# Shaping a nanobody against a DUF6848 domain-containing protein

One glutamate stands out on our target, a DUF6848 domain-containing protein: it sits on a strand where two loops of the starting nanobody, CDR2 and CDR3, converge. All structures and binding outcomes here are computed predictions, not measurements.

Target sequence: MAEELKKDAGEKQQDVGQAQIEQWKARYGKVYALEGEELTVYCRKPGRAEMARFAKELQRDLYRASWNLLVACRLHPDVAVLQQISEEKPGVILSLAGELAELSGANTAFLSRAL

Starting nanobody: QVQLVESGGGLVQAGGSLRLSCAASGRTSSIKAMGWFRQAPGKEREIVGAILLRSGVTYYADSVRGRVTISRDYAQNTVYLQMNSLKPEDTAVYYCAADRRRILDLDGLGDDYAYWGQGTQVTVSS

The two are predicted to dock like this:
Amino acid sequence: MAEELKKDAGEKQQDVGQAQIEQWKARYGKVYALEGEELTVYCRKPGRAEMARFAKELQRDLYRASWNLLVACRLHPDVAVLQQISEEKPGVILSLAGELAELSGANTAFLSRAL
Amino acid sequence: QVQLVESGGGLVQAGGSLRLSCAASGRTSSIKAMGWFRQAPGKEREIVGAILLRSGVTYYADSVRGRVTISRDYAQNTVYLQMNSLKPEDTAVYYCAADRRRILDLDGLGDDYAYWGQGTQVTVSS
């Protein structure tokens, strides 16, 4: 049963249709899917302004900086879904924000120094 | 330290089907996403489709949507591209690529993928 689901891969995981993705690509250019532990976040790449705020906020609060970066660049899911994840598994927010920052050239060494 | 080897390319008549395989070896646990790309002579490389390996989330380019399917075999560290209803414009060298990040880059060029295979030719005759 689980092996059949593997061979039919992707069926349950597709809550965002291909047409929606093409609409985002038309509007925003490059679009990315970030795989978190319990969700997939669709986003655009952080720009200079978002990365500058992220770097500044990191000096005070890694979690808040991560949250703000993710919310600013996300296209899906709704913020309410991210809020639920933040309360149940806050580490997922940190992981997703790390991946998002890497899209714009940040690396894990940069994030580790901020902690 | 990941090697990717494509296979399954060849000559096929329009309307036919073909299944490409991409076998990964080496430090395969570091691979989090895989993609299929193609490049026809004189054209830019373009995405065909991609998959996040943990969740199974897939993306397919508009030009092939509805005609291709990516699947995987965890036991063999192999990803497949099933192509149906092939057209002469699908003629290209097909590349498998893999990424260490849990990210699908939905861009057609795939410049940030860490590992690439050597490619396999697919030729669709009219």
């Amino acid at each position: 049963m689980a092996e059949e689901l593997k061979k039919d891969a992707g069926e349950k995981q597709q809550d965002v249709g291909q047409a929606q993705i093409e609409q985002w690509k038309a509007r925003y250019g490059k679009v990315y899917a970030l795989e978190g532990e319990e969700l997939t976040v669709y986003c655009r790449k952080p720009g200079r302004a978002e990365m500058a705020r992220f770097a500044k906020e990191l000096q005070r609060d890694l979690y808040r900086a991560s949250w703000n970066l993710l919310v600013a660049c996300r296209l899906h899911p709704d913020v309410a879904v991210l809020q639920q994840i933040s309360e149940e598994k806050p580490g997922v927010i940190l992981s997703l924000a790390g991946e998002l920052a890497e899209l714009s050239g940040a690396n894990t060494a940069f994030l580790s120094r901020a902690l | 330290q990941v090697q990717l080897v494509e296979s399954g390319g060849g000559l096929v008549q329009a309307g036919g089907s073909l299944r490409l395989s991409c076998a990964a070896s080496g430090r395969t646990s570091s691979i989090k996403a895989m993609g299929w790309f193609r490049q026809a002579p004189g054209k830019e490389r373009e995405i065909v489709g991609a998959i996040l390996l943990r969740s199974g989330v897939t993306y397919y380019a508009d030009s092939v949507r509805g005609r291709v399917t990516i699947s995987r075999d965890y036991a063999q560290n192999t990803v497949y591209l099933q192509m149906n209803s092939l057209k002469p414009e699908d003629t290209a060298v097909y590349y498998c690529a893999a990424d260490r990040r849990r990210i699908l880059d939905l861009d057609g060029l795939g410049d940030d993928y860490a590992y690439w295979g050597q490619g396999t030719q697919v030729t669709v005759s009219s």

Numbering is sequential along each chain, making that glutamate target E35. Each trial alters the template, the best design so far, and only improvements are kept.

## Trial 1: L52→I/I103→R/D105→W

In CDR2, L52 rests against target E35. In CDR3, I103 touches target Y32, L34 and L103, while D105 also meets Y32. Under this variant, interaction is predicted to be strongly disfavoured, and no reliable pose emerges. Arginine's charge may suit that hydrophobic patch poorly, though any of the changes could contribute.

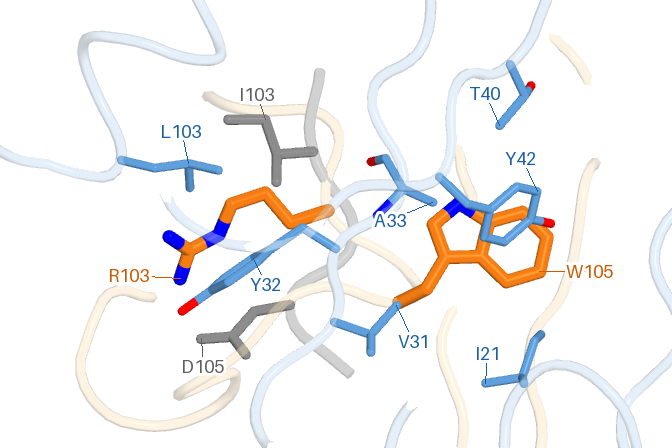
I103→R/D105→W near target Y32 and L103, with old side chains gray, new ones orange and target residues blue. Each close-up shows one of several predicted models, with close polar atoms joined by dashes; only those that persist from model to model count as bonds in the text.

## Trial 2: G56→D/R101→Q

G56 in CDR2 grazes target A9, G10, Q14 and E35; R101 in CDR3 has no steady partner. The changes seem to hurt predicted binding badly. The nanobody finds no settled position, perhaps because aspartate brings negative charge near target E35.

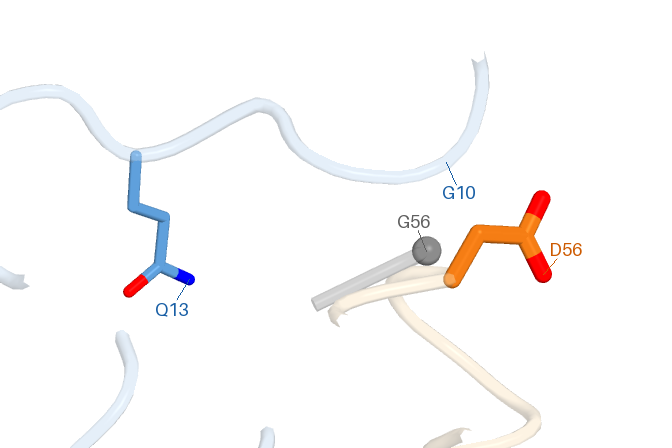
G56→D beside target G10 and Q13.

## Trial 3: K32→H/Y59→M

The binder's K32, in CDR1, brushes target E35. Y59 in CDR2 lies against target I21 and hydrogen-bonds to E22 and K25. Predicted binding is essentially unaffected, and the template stays. H32 remains peripheral and M59 holds no steady contact. Gains elsewhere, including a hydrogen bond from binder R65 to target Q18, may compensate.

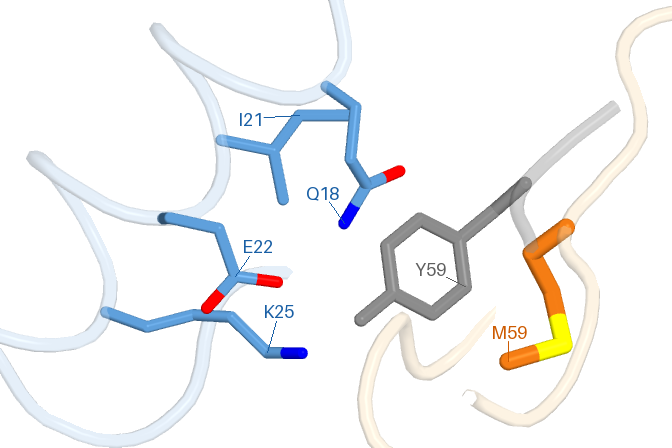
Y59→M with target Q18, I21, E22 and K25.

## Trial 4: V57→I/L106→F

V57 in CDR2 touches target T40. L106 in CDR3 sits against target I21, V31 and Y32, its backbone bonding to K25 and V31. Interaction is predicted to be favoured, and this variant becomes the template. Both positions keep their contacts, and F106 also reaches target A33 and Y42. The ring plausibly fills this hydrophobic space between helix and strands better, although I57 may share the credit.

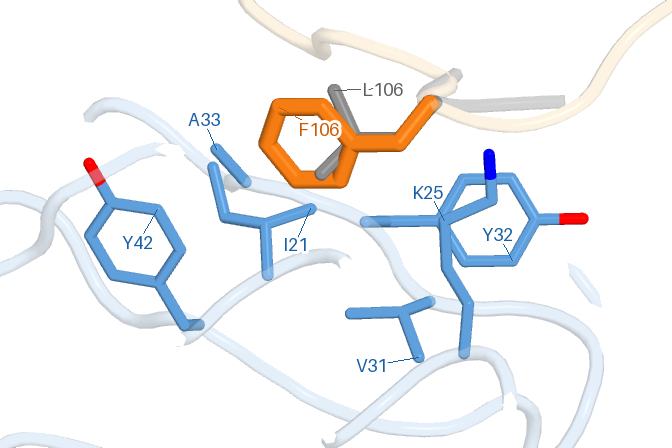
L106→F among target I21, V31, Y32, A33 and Y42.

## Trial 5: D105→N/D107→Y

These CDR3 aspartates lean on target Y32 and K25, respectively. Replacing them seems to hurt greatly, leaving no dependable modelled complex. Removing two negative charges near target K25 and K30, or adding a bulky ring, could be responsible.

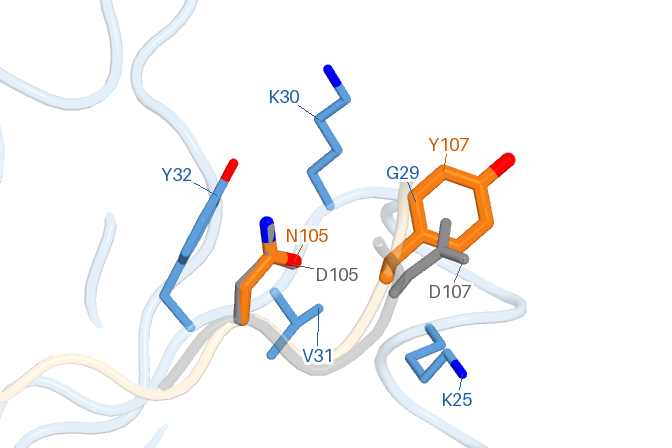
D105→N/D107→Y near target K25, K30 and Y32.

## Trial 6: S55→I/Y59→L

S55 in CDR2 hydrogen-bonds to target E35 through both backbone and hydroxyl; Y59 meets target I21, E22 and K25. Predicted binding suffers severely, with no clear pose. Since methionine was tolerated at binder position 59, suspicion falls on the lost serine hydroxyl, without clearing leucine.

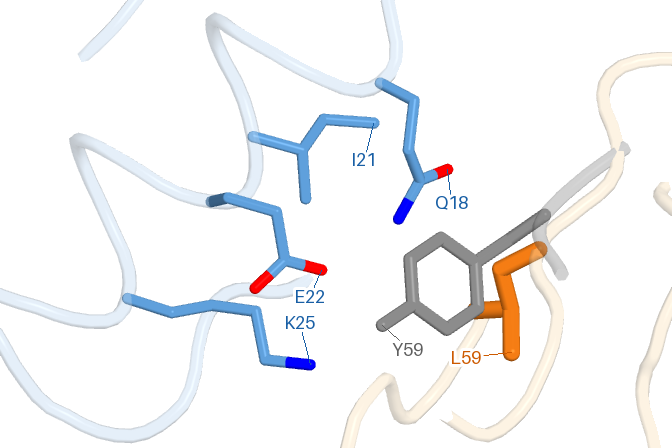
Y59→L beside target I21, E22 and K25.

## Trial 7: I57→S/L104→F

I57 covers target T40, and L104 in CDR3 pairs backbone to backbone with target A33. Interaction is expected to be heavily disfavoured, and the pose becomes uncertain. Serine may give up useful hydrophobic packing, or phenylalanine may strain the loop.

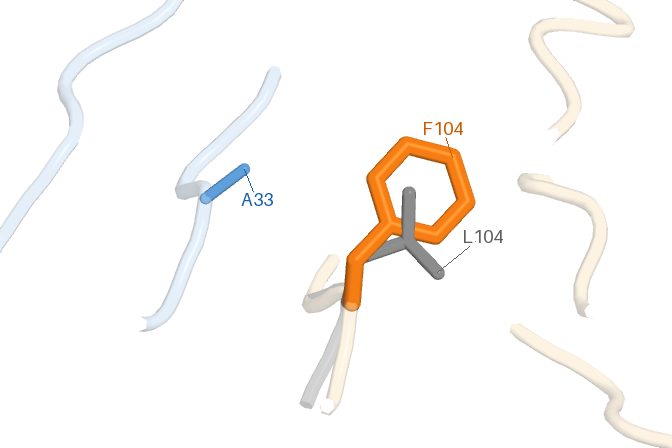
L104→F opposite target A33.

## Trial 8: Y59→L/R101→V/R102→Y

Y59 contacts target I21, E22 and K25, and R101 skims target L103. R102 in CDR3 holds target E35 through packing, a backbone hydrogen bond and a salt bridge. These changes seem to do predicted binding great harm. No convincing complex forms, possibly because tyrosine cannot replace the charge pairing.

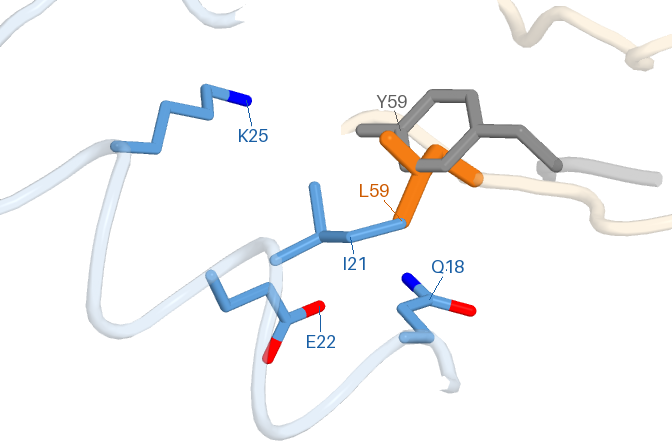
Y59→L facing target Q18, I21, E22 and K25.

## Trial 9: G56→N/I103→V

G56 has no lasting contact in this template, while I103 touches target Y32 and L34. Predicted binding improves, and both changes enter the template. N56 gains no steady partner and the smaller V103 keeps the same ones, so the contacts do not explain the gain.

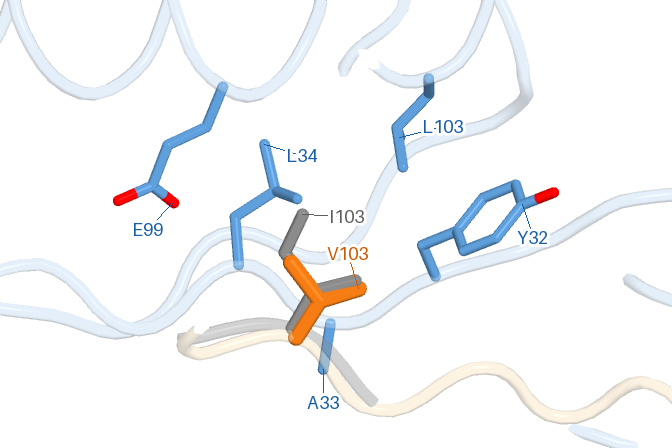
I103→V near target Y32, L34 and L103.

## Trial 10: K32→N/D107→N/L109→V

D107 forms a salt bridge with target K30; binder K32 and CDR3's L109 lack steady contacts. Under this variant, modelled interaction is favoured, and all three changes carry forward. N107 lies against target K25 and K30 and hydrogen-bonds to the backbone of G29 and V31. N32 only grazes target E35, and V109 stays unengaged. Unlike aspartate, asparagine can donate hydrogen bonds, a plausible explanation that is not tested alone.

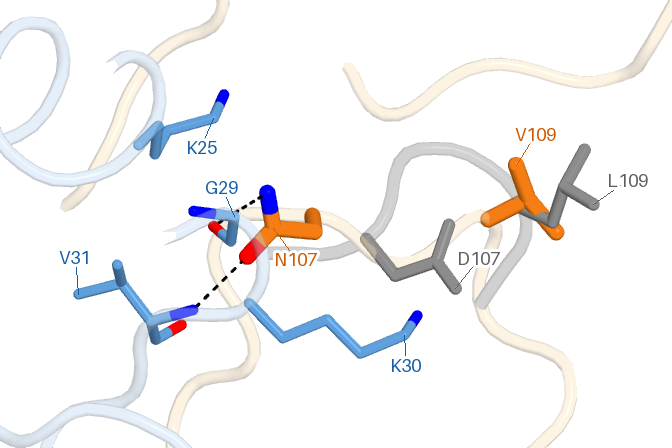
D107→N/L109→V with target K25, G29, K30 and V31.

## Trial 11: V103→F/D105→I

V103 rests on target Y32 and L34, and D105 on that same tyrosine. The changes seem to damage predicted binding sharply, leaving no trustworthy pose. Phenylalanine may be too large where valine and isoleucine fit, or the loop may need its aspartate.

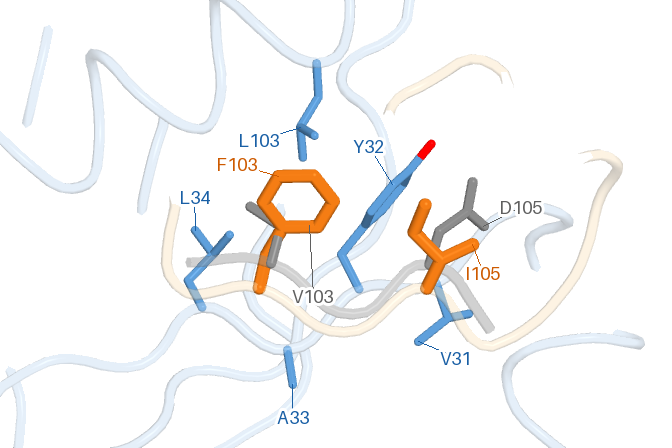
V103→F/D105→I around target Y32, L34 and L103.

## Trial 12: R54→Y/F106→D/N107→W

R54 in CDR2 touches target E35, F106 fills the space between target I21 and Y42, and N107 bonds to the target backbone. Computed binding suffers heavily, and the nanobody cannot be placed reliably. Burying aspartate among hydrophobic groups is probably costly, as may be losing the amide's hydrogen bonds.

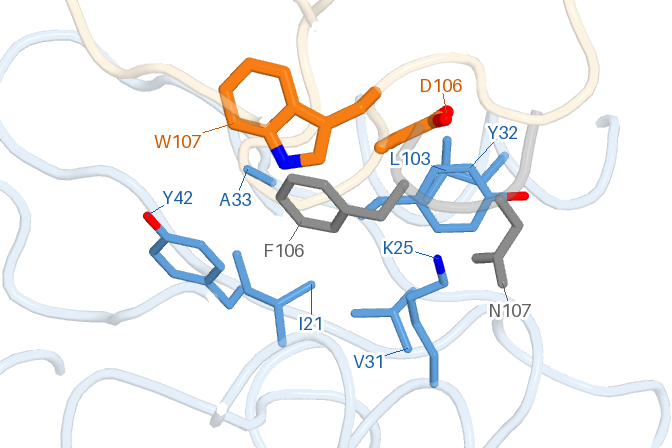
F106→D/N107→W with target I21, K25, V31 and Y42.

## Trial 13: R54→K/S55→R/D105→P

R54 and S55 engage target E35, while D105 meets target Y32. Interaction is predicted to be strongly disfavoured, with no settled arrangement. Arginine may overcrowd the serine's place, and proline could distort the stretch of CDR3 that pairs with the target strand.

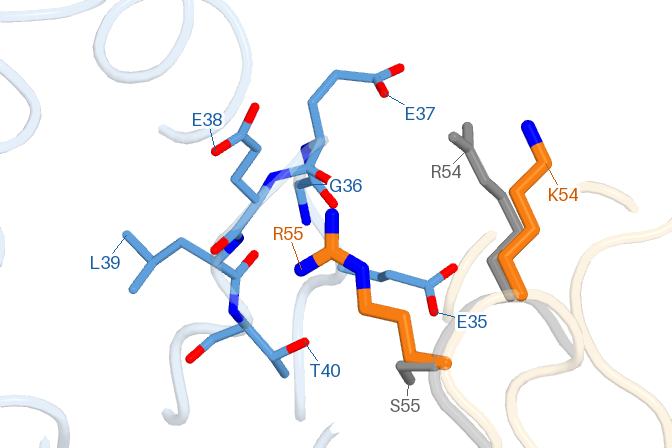
R54→K/S55→R near target E35, G36, E37 and T40.

## Trial 14: S55→D/L104→F/N107→D

S55 bonds to target E35, L104 to target A33, and N107 to target G29 and V31. The changes seem to hurt predicted binding greatly. F104 preserves the backbone pairing, but D55 switches to target T40, and D107 trades its hydrogen bonds for a salt bridge with target K25. Binder I57 also loses its packing. Repulsion between D55 and target E35 may be unsettling CDR2.

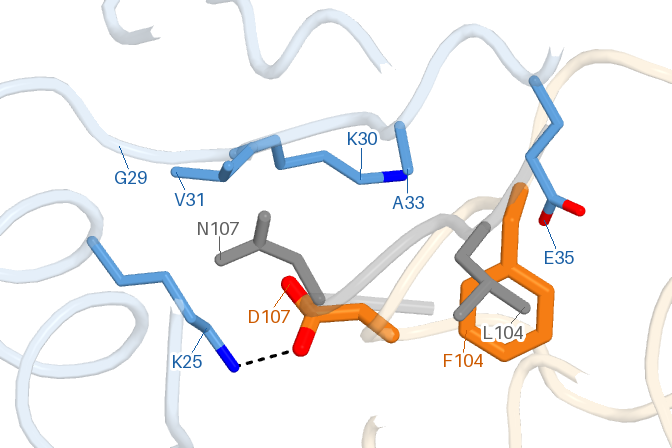
L104→F/N107→D with target K25, G29, V31 and A33.

## Trial 15: R54→N/I57→V/F106→Y

R54 touches target E35, I57 spans target Q14 and T40, and F106 occupies its hydrophobic site. Predicted binding suffers, and the template stands. N54 adds a backbone bond to target E35 and Y106 keeps most contacts, but V57 loses target Q14. The pose shifts, parting binder Y59 from target Q18, I21 and E22. The added hydroxyl or shorter valine might prompt that movement.

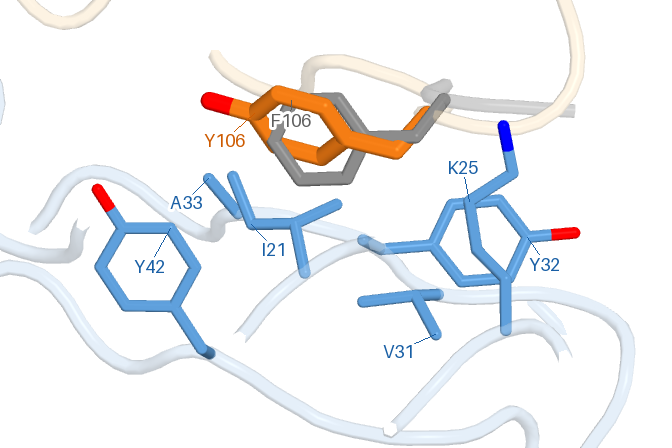
F106→Y among target I21, V31, Y32 and Y42.

## Trial 16: R54→E/R102→Y/D105→Y

R54 lies against target E35, R102 forms salt bridges with target E35 and E37, and D105 touches target Y32. Interaction is expected to be greatly disfavoured, and no credible pose remains. Removing two arginines and adding a glutamate probably clashes with this acidic patch.

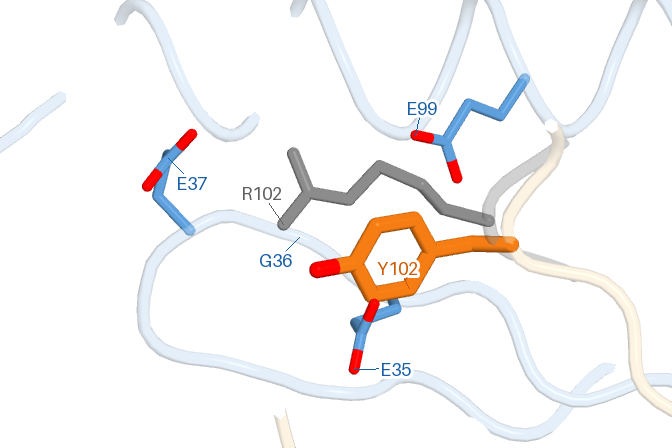
R102→Y near target E35, G36 and E37.

## Trial 17: L104→I/F106→R

L104 pairs with the backbone of target A33, and F106 nestles among target I21, K25, V31, Y32, A33 and Y42. The changes seem to hurt severely, leaving the modelled complex unresolved. Arginine likely suits the hydrophobic site poorly, though isoleucine's branching near the backbone could also matter.

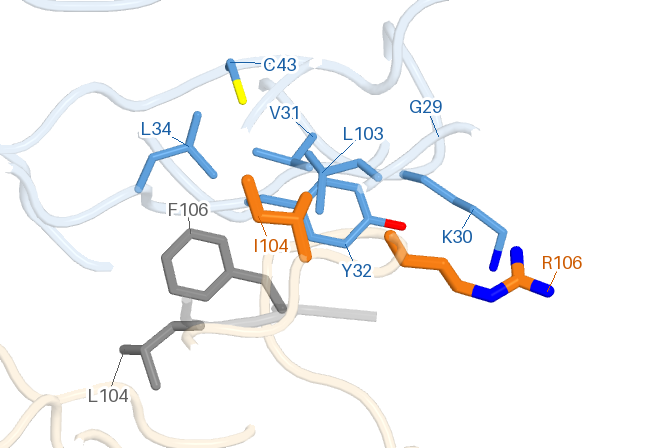
L104→I/F106→R with target V31, Y32 and L34.

## The resulting design and what the target wants

The best design comes from trial 10 and carries K32→N/G56→N/V57→I/I103→V/L106→F/D107→N/L109→V. It is predicted to bind far better than the start, with a confidently modelled interface.

Final nanobody: QVQLVESGGGLVQAGGSLRLSCAASGRTSSINAMGWFRQAPGKEREIVGAILLRSNITYYADSVRGRVTISRDYAQNTVYLQMNSLKPEDTAVYYCAADRRRVLDFNGVGDDYAYWGQGTQVTVSS

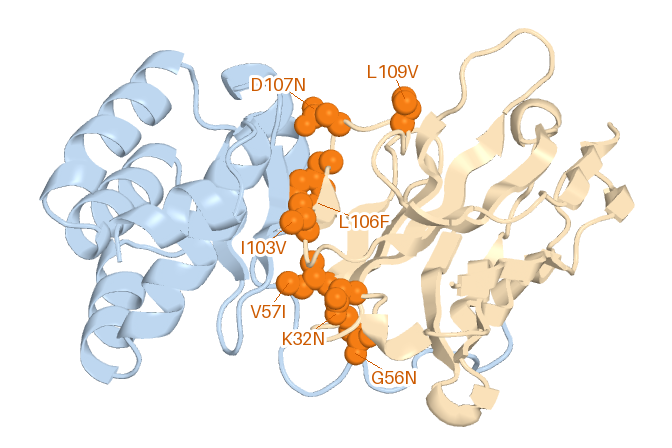
The whole final complex, with the target pale blue, the binder pale orange and side chains that differ from the start as orange spheres.

The predictions favour a CDR3 whose backbone, at positions 102, 104 and 106, pairs with target E35, A33 and V31. Along this loop they favour arginine at 102 for the acidic patch, a compact hydrophobic residue at 103, leucine at 104, phenylalanine at 106 and asparagine at 107. In CDR2 they favour serine at 55 to hydrogen-bond with target E35, and isoleucine at 57 over target Q14 and T40. Binder Y59 contacts the target helix but appears replaceable by methionine.

The predictions argue against charge at binder positions 103 and 106, acidic residues near target E35, and bulky side chains at binder positions 55, 103 and 107. Every variant replacing binder D105 also fares far worse. Because changes always come in groups, each single-position preference remains an inference.